Designing a helical minibinder for a t-SNARE coiled-coil homology domain

A helical surface poses an awkward chemical problem. Its leucines and isoleucines lie among threonines and charged side chains, so a binder must cover the nonpolar patches without stranding polar groups away from water. Our target is a t-SNARE coiled-coil homology domain-containing protein from unclassified Deltaproteobacteria, possibly just one domain of it. All structures here are computed, and every statement about binding comes from a prediction of the interface, not from a measurement.

Target sequence: MSDARNLIGQTKKEIDALKLREKSDRTDVILTDIAKKTTTITNNLQDTAENLRIASENMQRLSDSLNRDPSQLIFSKPAPPRKPME

Starting binder, with three helices and 87 residues: MSILERLREAIRKVLEMAVEESRDLPPEARRIVLALVAGFILSLVDAHDREMLEKYGGRPEGKRMIEDVARASREIVEELYEEIKRR

Co-folded model of the target and the binder:
Amino acid sequence: MSDARNLIGQTKKEIDALKLREKSDRTDVILTDIAKKTTTITNNLQDTAENLRIASENMQRLSDSLNRDPSQLIFSKPAPPRKPME
Amino acid sequence: MSILERLREAIRKVLEMAVEESRDLPPEARRIVLALVAGFILSLVDAHDREMLEKYGGRPEGKRMIEDVARASREIVEELYEEIKRR
Repeated sequence: MSDARNLIGQTKKEIDALKLREKSDRTDVILTDIAKKTTTITNNLQDTAENLRIASENMQRLSDSLNRDPSQLIFSKPAPPRKPME
Repeated sequence: MSILERLREAIRKVLEMAVEESRDLPPEARRIVLALVAGFILSLVDAHDREMLEKYGGRPEGKRMIEDVARASREIVEELYEEIKRR
């Protein structure tokens, strides 16, 4: 699925609607404010990036563990898997 | 709380911030801010997915796990974007 393509299309539609409703000098001010607010908000993506990194590192450790010692599954109790859903 | 639930709440917080910070804008402009922020989050997910596939995608089990996390992350962004857009 191309979620970014849908968002680009929605953004173009809303920009066109804004231009139809506002005078051109007002449109420029609003677009500048949009850019400033978007930048400020995207500066706050650190928690999202950290959680994504942690999720991937946990999956990486599980994959490495299975690759190194798959025979442990035959002779030992299974460790509880991580639960990505809860 | 699970890792995916922590990720969902982090994304929700950013998208809700997008709405709150753009309250003073016309409705069309508020929707633009929300769409751009969601797009940045999707770009972050895509960049991370590419990095993980490059590092760990050589084995089928690892590749599948990486793709599952990326798919879940994109679905979270999509679900929350649509939920918050409707507010």

Each mutant is made from the best design so far and compared with it. Target residues are always labelled as such; all others belong to the binder.

We begin with A35→L in helix 2, where alanine grazes target L7 and T11. The edit is predicted to be neutral. Leucine reaches target Q10, but other contacts fade, including that of Y81 with target L7, and the gains and losses may cancel. We keep the starting design.

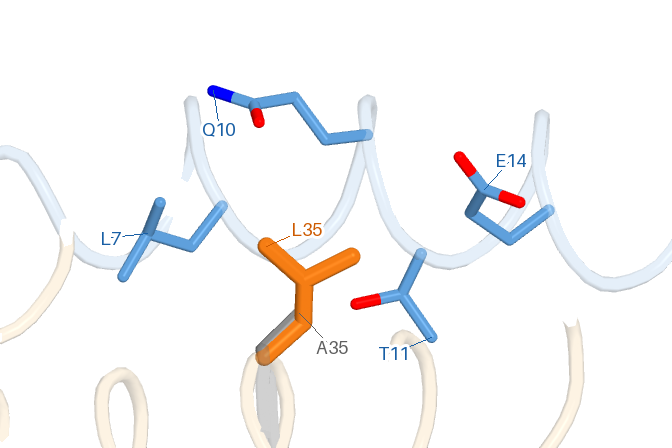
A35→L beside target L7, Q10, T11 and E14, with the old side chain gray, the new one orange and target residues blue. Throughout, dashed lines are the polar contacts of just the one model drawn; the discussion ignores those that don't recur across predictions.

The next mutant combines L7→Q, V69→E and R74→Q. L7 in helix 1 lies against target T48, N51 and L52; in helix 3, V69 meets target M59 and R74 brushes target D3. Computed binding hardly moves, and the edits are dropped. Glutamine 7 retains only a faint touch on target L52, while the other positions keep their partners. The contacts do not explain why the lost packing costs so little.

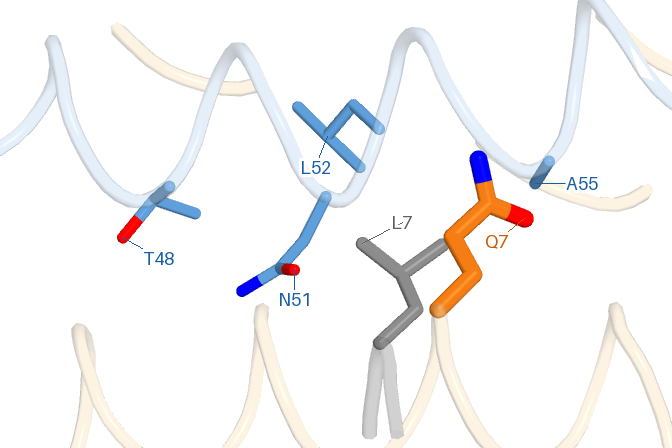
L7→Q near target T48, N51, L52 and A55.

Now take A18→M with V45→F. A18 rests on target I41, and V45 just reaches target L52. This pair is predicted to weaken binding, and no reliable bound arrangement emerges. Both replacements are larger, so crowding is plausible, though either could be responsible.

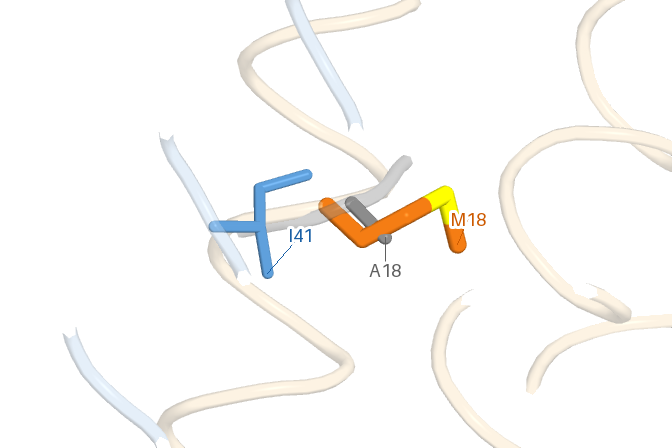
A18→M beside target I41.

D24→W changes a loop aspartate that forms a salt bridge with target K37 while sitting near the like charge of target D33. Computed binding goes down sharply, and the binder cannot be placed with confidence. Tryptophan cannot form the salt bridge and needs much more room, which probably outweighs any relief from repulsion.

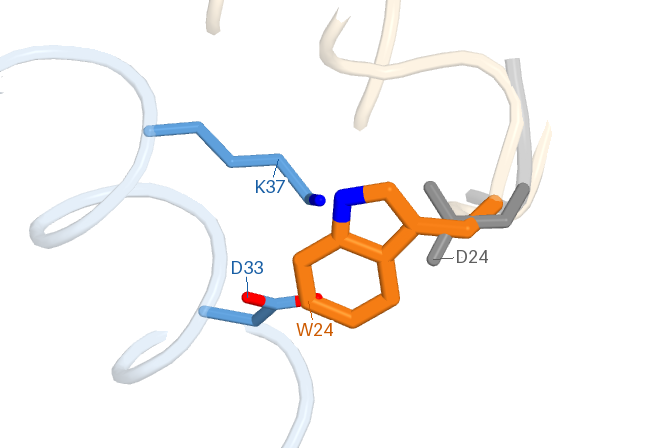
D24→W, laid onto the earlier design's pose, with target D33 and K37.

V37→F, I41→T and Y56→L all fall in helix 2. V37 contacts target I41, binder I41 contacts target L45, and Y56 hydrogen-bonds to target Q60. The mutant is expected to be a far weaker binder, with no dependable pose. Added bulk, lost nonpolar surface and a missing hydroxyl are all possible causes.

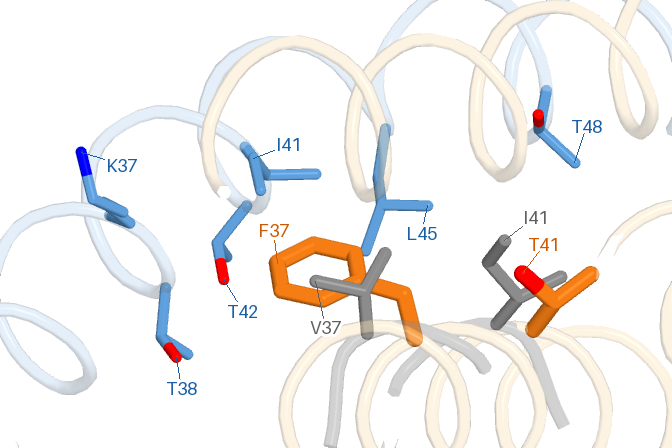
V37→F and I41→T among target K37, T38, I41, T42 and L45.

Consider I3→M, E5→D and L25→V. I3 sits on target I54 and A55, E5 has no lasting partner, and L25 in the loop leans on target D33 and K37. Together they are predicted to impair binding severely, leaving the complex uncertain. A shorter residue 25 might loosen the loop's hold, but the edits cannot be separated.

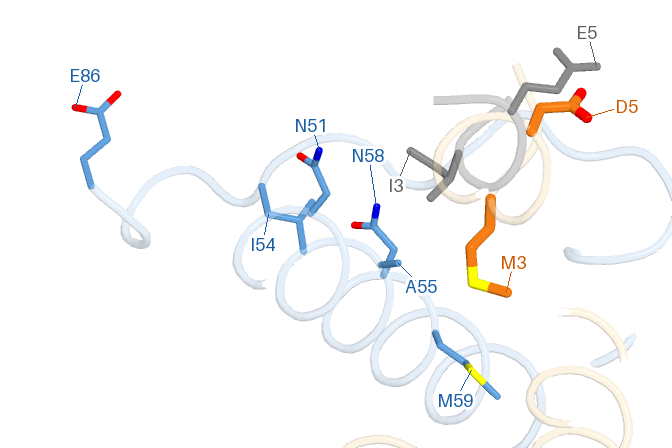
I3→M and E5→D, with target N51, I54, A55 and N58.

F40→H comes paired with E78→D. F40 in helix 2 covers target T42 and L45, while E78 in helix 3 presses against the similarly charged target D3. These edits are predicted to strengthen binding, and the mutant becomes the best design so far. Histidine keeps only the contact with target T42, and the shorter aspartate withdraws from target D3. Less repulsion, or a more polar ring beside threonine, could explain the gain.

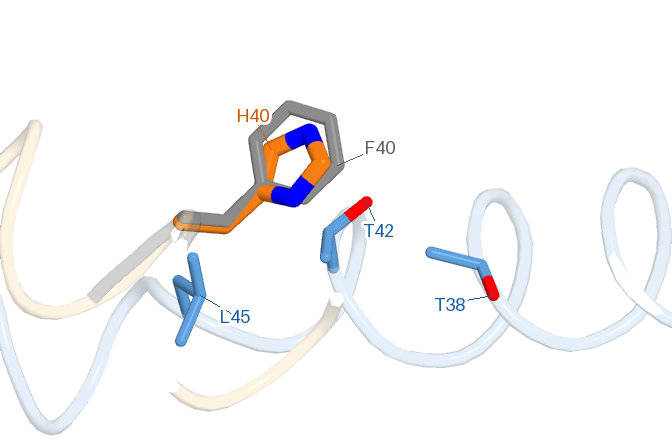
F40→H with target T38, T42 and L45.

E82→Q removes a charge from a helix 3 position with no steady target contact. Computed binding stays about level, and the edit is not retained. Glutamine finds no partner either, so this charge seems to matter little.

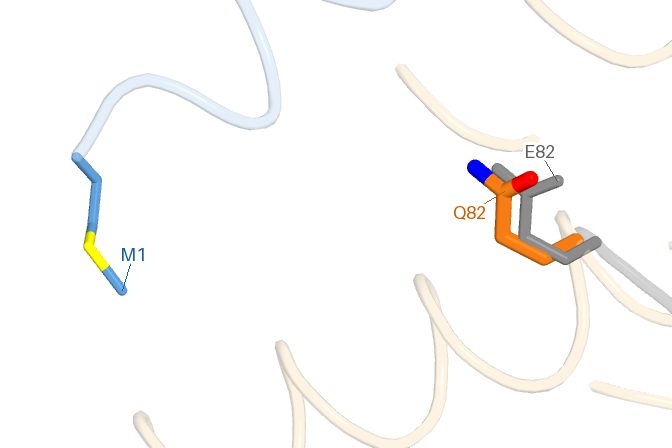
E82→Q with target M1.

In E21→D with Y56→F, the glutamate packs against target I41 and shares a backbone hydrogen bond with target K37, and the tyrosine now simply rests on target Q60. The pair is predicted to be neutral and is set aside. Aspartate keeps the hydrogen bond but loses target I41, while phenylalanine still covers target Q60, suggesting that the hydroxyl is dispensable here.

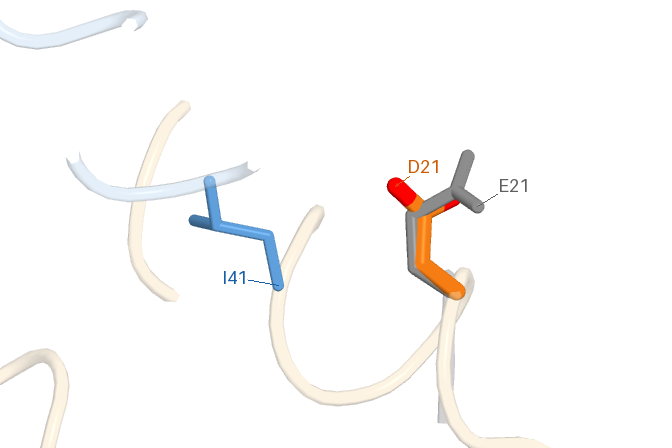
E21→D beside target I41.

P26→A and E61→I alter a loop proline lying on target I30 and a helix 3 glutamate that skims target S63 and N67. The predicted effect is strongly deleterious, and no trustworthy pose remains. Proline may hold the loop in shape, or isoleucine may suit those polar neighbours poorly.

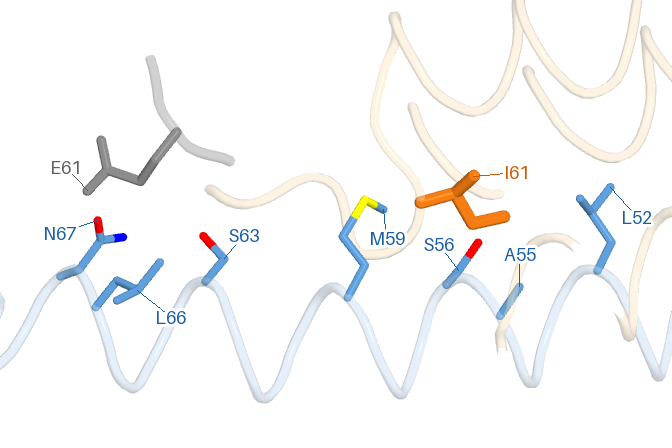
E61→I, laid onto the earlier design's pose, near target M59, S63, L66 and N67.

Next come A18→V and I32→P. A18 now only brushes target I41, whereas I32 in helix 2 nestles among target E14, I15 and I34. Computed binding falls steeply, without a credible complex. Proline lacks the amide hydrogen that a helix needs and is the likelier culprit, although valine is not tested alone.

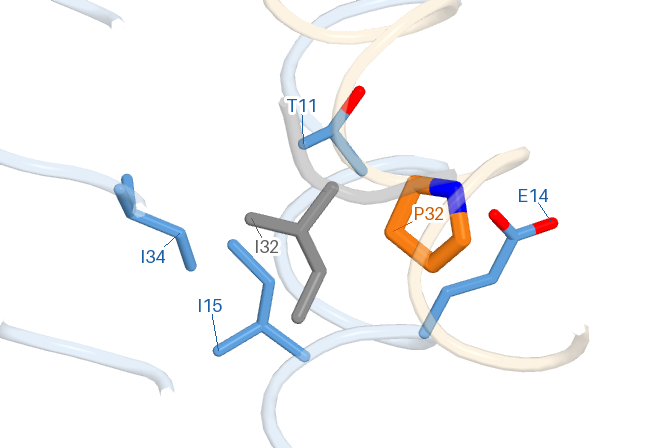
I32→P among target T11, E14, I15 and I34.

I3→S replaces an isoleucine near the start of helix 1 that at this stage contacts target A55. The mutant is expected to be a stronger binder, and we carry it forward. Serine keeps that contact, so the contacts offer no clear explanation. A small polar residue may simply suit a helix end close to water.

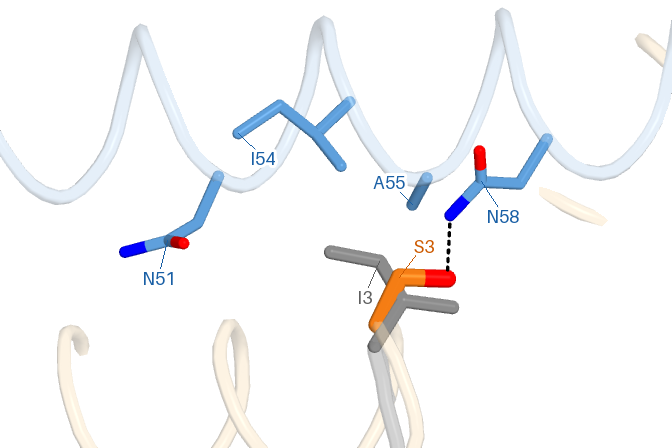
I3→S near target N51, I54, A55 and N58.

Another mutant joins E21→V, A35→L and G39→I. E21 meets target K37 and I41, A35 grazes target L7 and T11, and G39 scarcely reaches target L7. The combination is predicted to improve binding and becomes the best design so far. Valine packs against target K37 and I41 without the backbone hydrogen bond, leucine covers target L7, Q10 and T11, and isoleucine meets target L7 and I8. Y81 also gains a hydrogen bond to target Q10. More buried nonpolar surface is the likely reason. Since A35→L alone was neutral earlier, it may need its companions or contribute little.

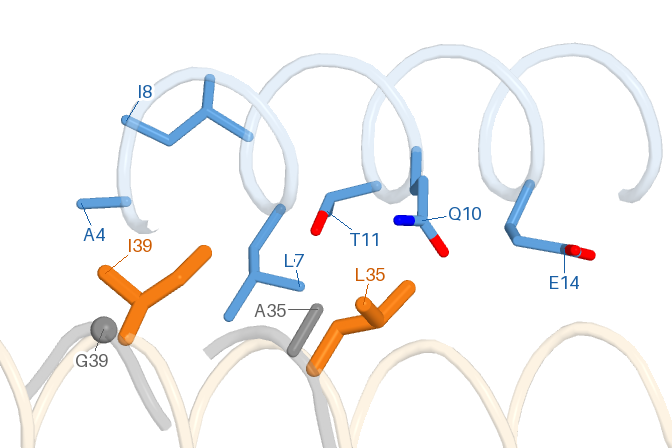
A35→L and G39→I against target A4, L7, I8, Q10 and T11.

P27→L and E28→K sit at the start of helix 2. P27 lightly touches target R21, while E28 forms a salt bridge with it and lies on target A17 and L18. This mutant is predicted to weaken binding greatly. Leucine has no steady partner, and lysine only skims target E14, A17 and R21. Facing arginine with a positive charge probably hurts, though losing proline may too.

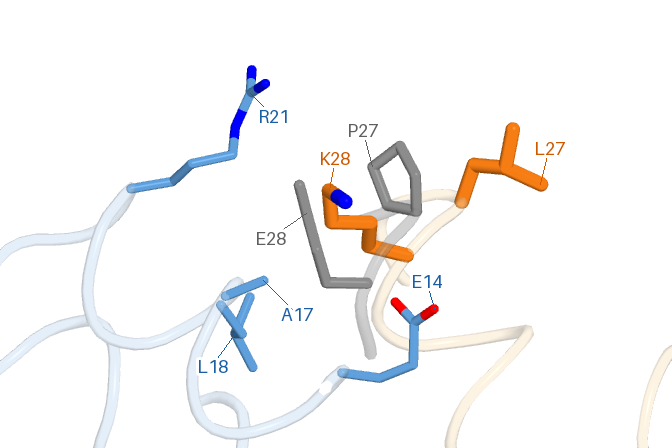
E28→K and P27→L near target E14, A17, L18 and R21.

V45→I adds one methylene to a residue in faint contact with target L52. Computed binding drops drastically, and the pose becomes unreliable. That slight contact hardly explains it, but the earlier mutant with phenylalanine here also fared worse, so space may be tight.

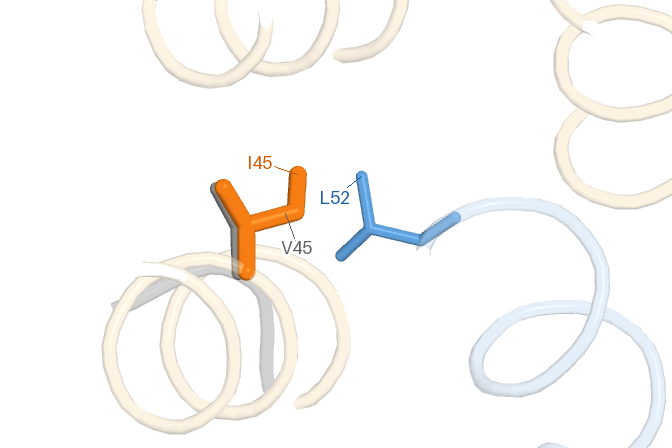
V45→I beside target L52.

With L42→R and R59→H, we change a helix 2 leucine lying on target D3 and A4 and a loop arginine that currently has no stable partner. The pair is predicted to be highly deleterious. The binder shifts: arginine 42 makes no lasting contact, histidine 59 meets target I30, and L35 leaves target L7. Leucine's packing may have helped fix the pose, and target D3 offers arginine no substitute salt bridge in this model.

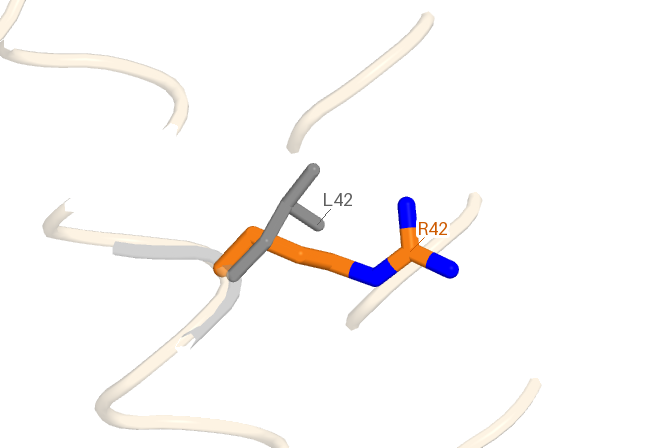
L42→R, with the old binder laid onto the new pose and no target residue near enough to draw.

S22→R, L25→F and L44→F each enlarge a side chain. S22 brushes target K37, L25 rests on target D33 and K37, and L44 covers target T48 and A49. The mutant is expected to be a much weaker binder. Arginine makes no steady contact, while the rings at 25 and 44 add target I34 and L45, respectively. S3 and L7 lose target I54 and N51, so the extra bulk may displace helix 1.

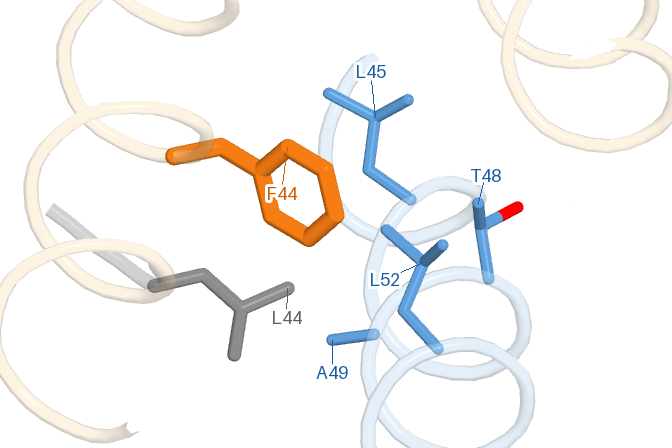
L44→F with target L45, T48, A49 and L52.

E61→G removes the side chain that skims target S63 and N67. Computed binding is essentially unchanged, and the edit is not kept. Glycine stays near target S63 and P60 gains a backbone hydrogen bond to target N67, suggesting that the glutamate contributes little.

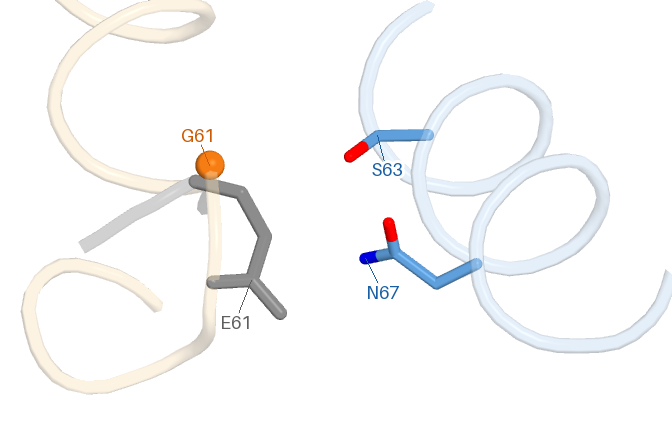
E61→G near target S63 and N67.

The best design overall carries I3→S, E21→V, A35→L, G39→I, F40→H and E78→D. It is predicted to bind far more strongly than the start, with a confidently modelled interface in which S3 also hydrogen-bonds to target N58.

Final sequence: MSSLERLREAIRKVLEMAVEVSRDLPPEARRIVLLLVAIHILSLVDAHDREMLEKYGGRPEGKRMIEDVARASREIVDELYEEIKRR

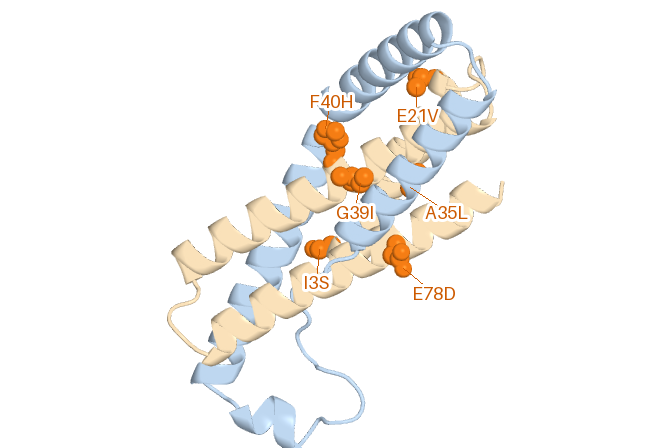
The final complex, with the target pale blue, the binder pale orange and side chains that differ from the start as orange spheres.

What does this target want? The predictions favor a nonpolar stripe along helix 2, with I32, L36, V37, L42 and L44 following the target helices. As a group, they favor aliphatic residues at 35 and 39 over target L7 and I8 and valine at 21 against target K37 and I41. They support keeping D24 and E28 opposite target K37 and R21, placing serine at 3, and pairing histidine at 40 with the shorter acid at 78.

The predictions argue against enlarging V45 or putting tryptophan at 24. Less certainly, because the edits came in groups, they discourage proline within helix 2, positive charge at 28 or 42, loss of the prolines at 26 and 27, and bulky rings at 25, 37 or 44.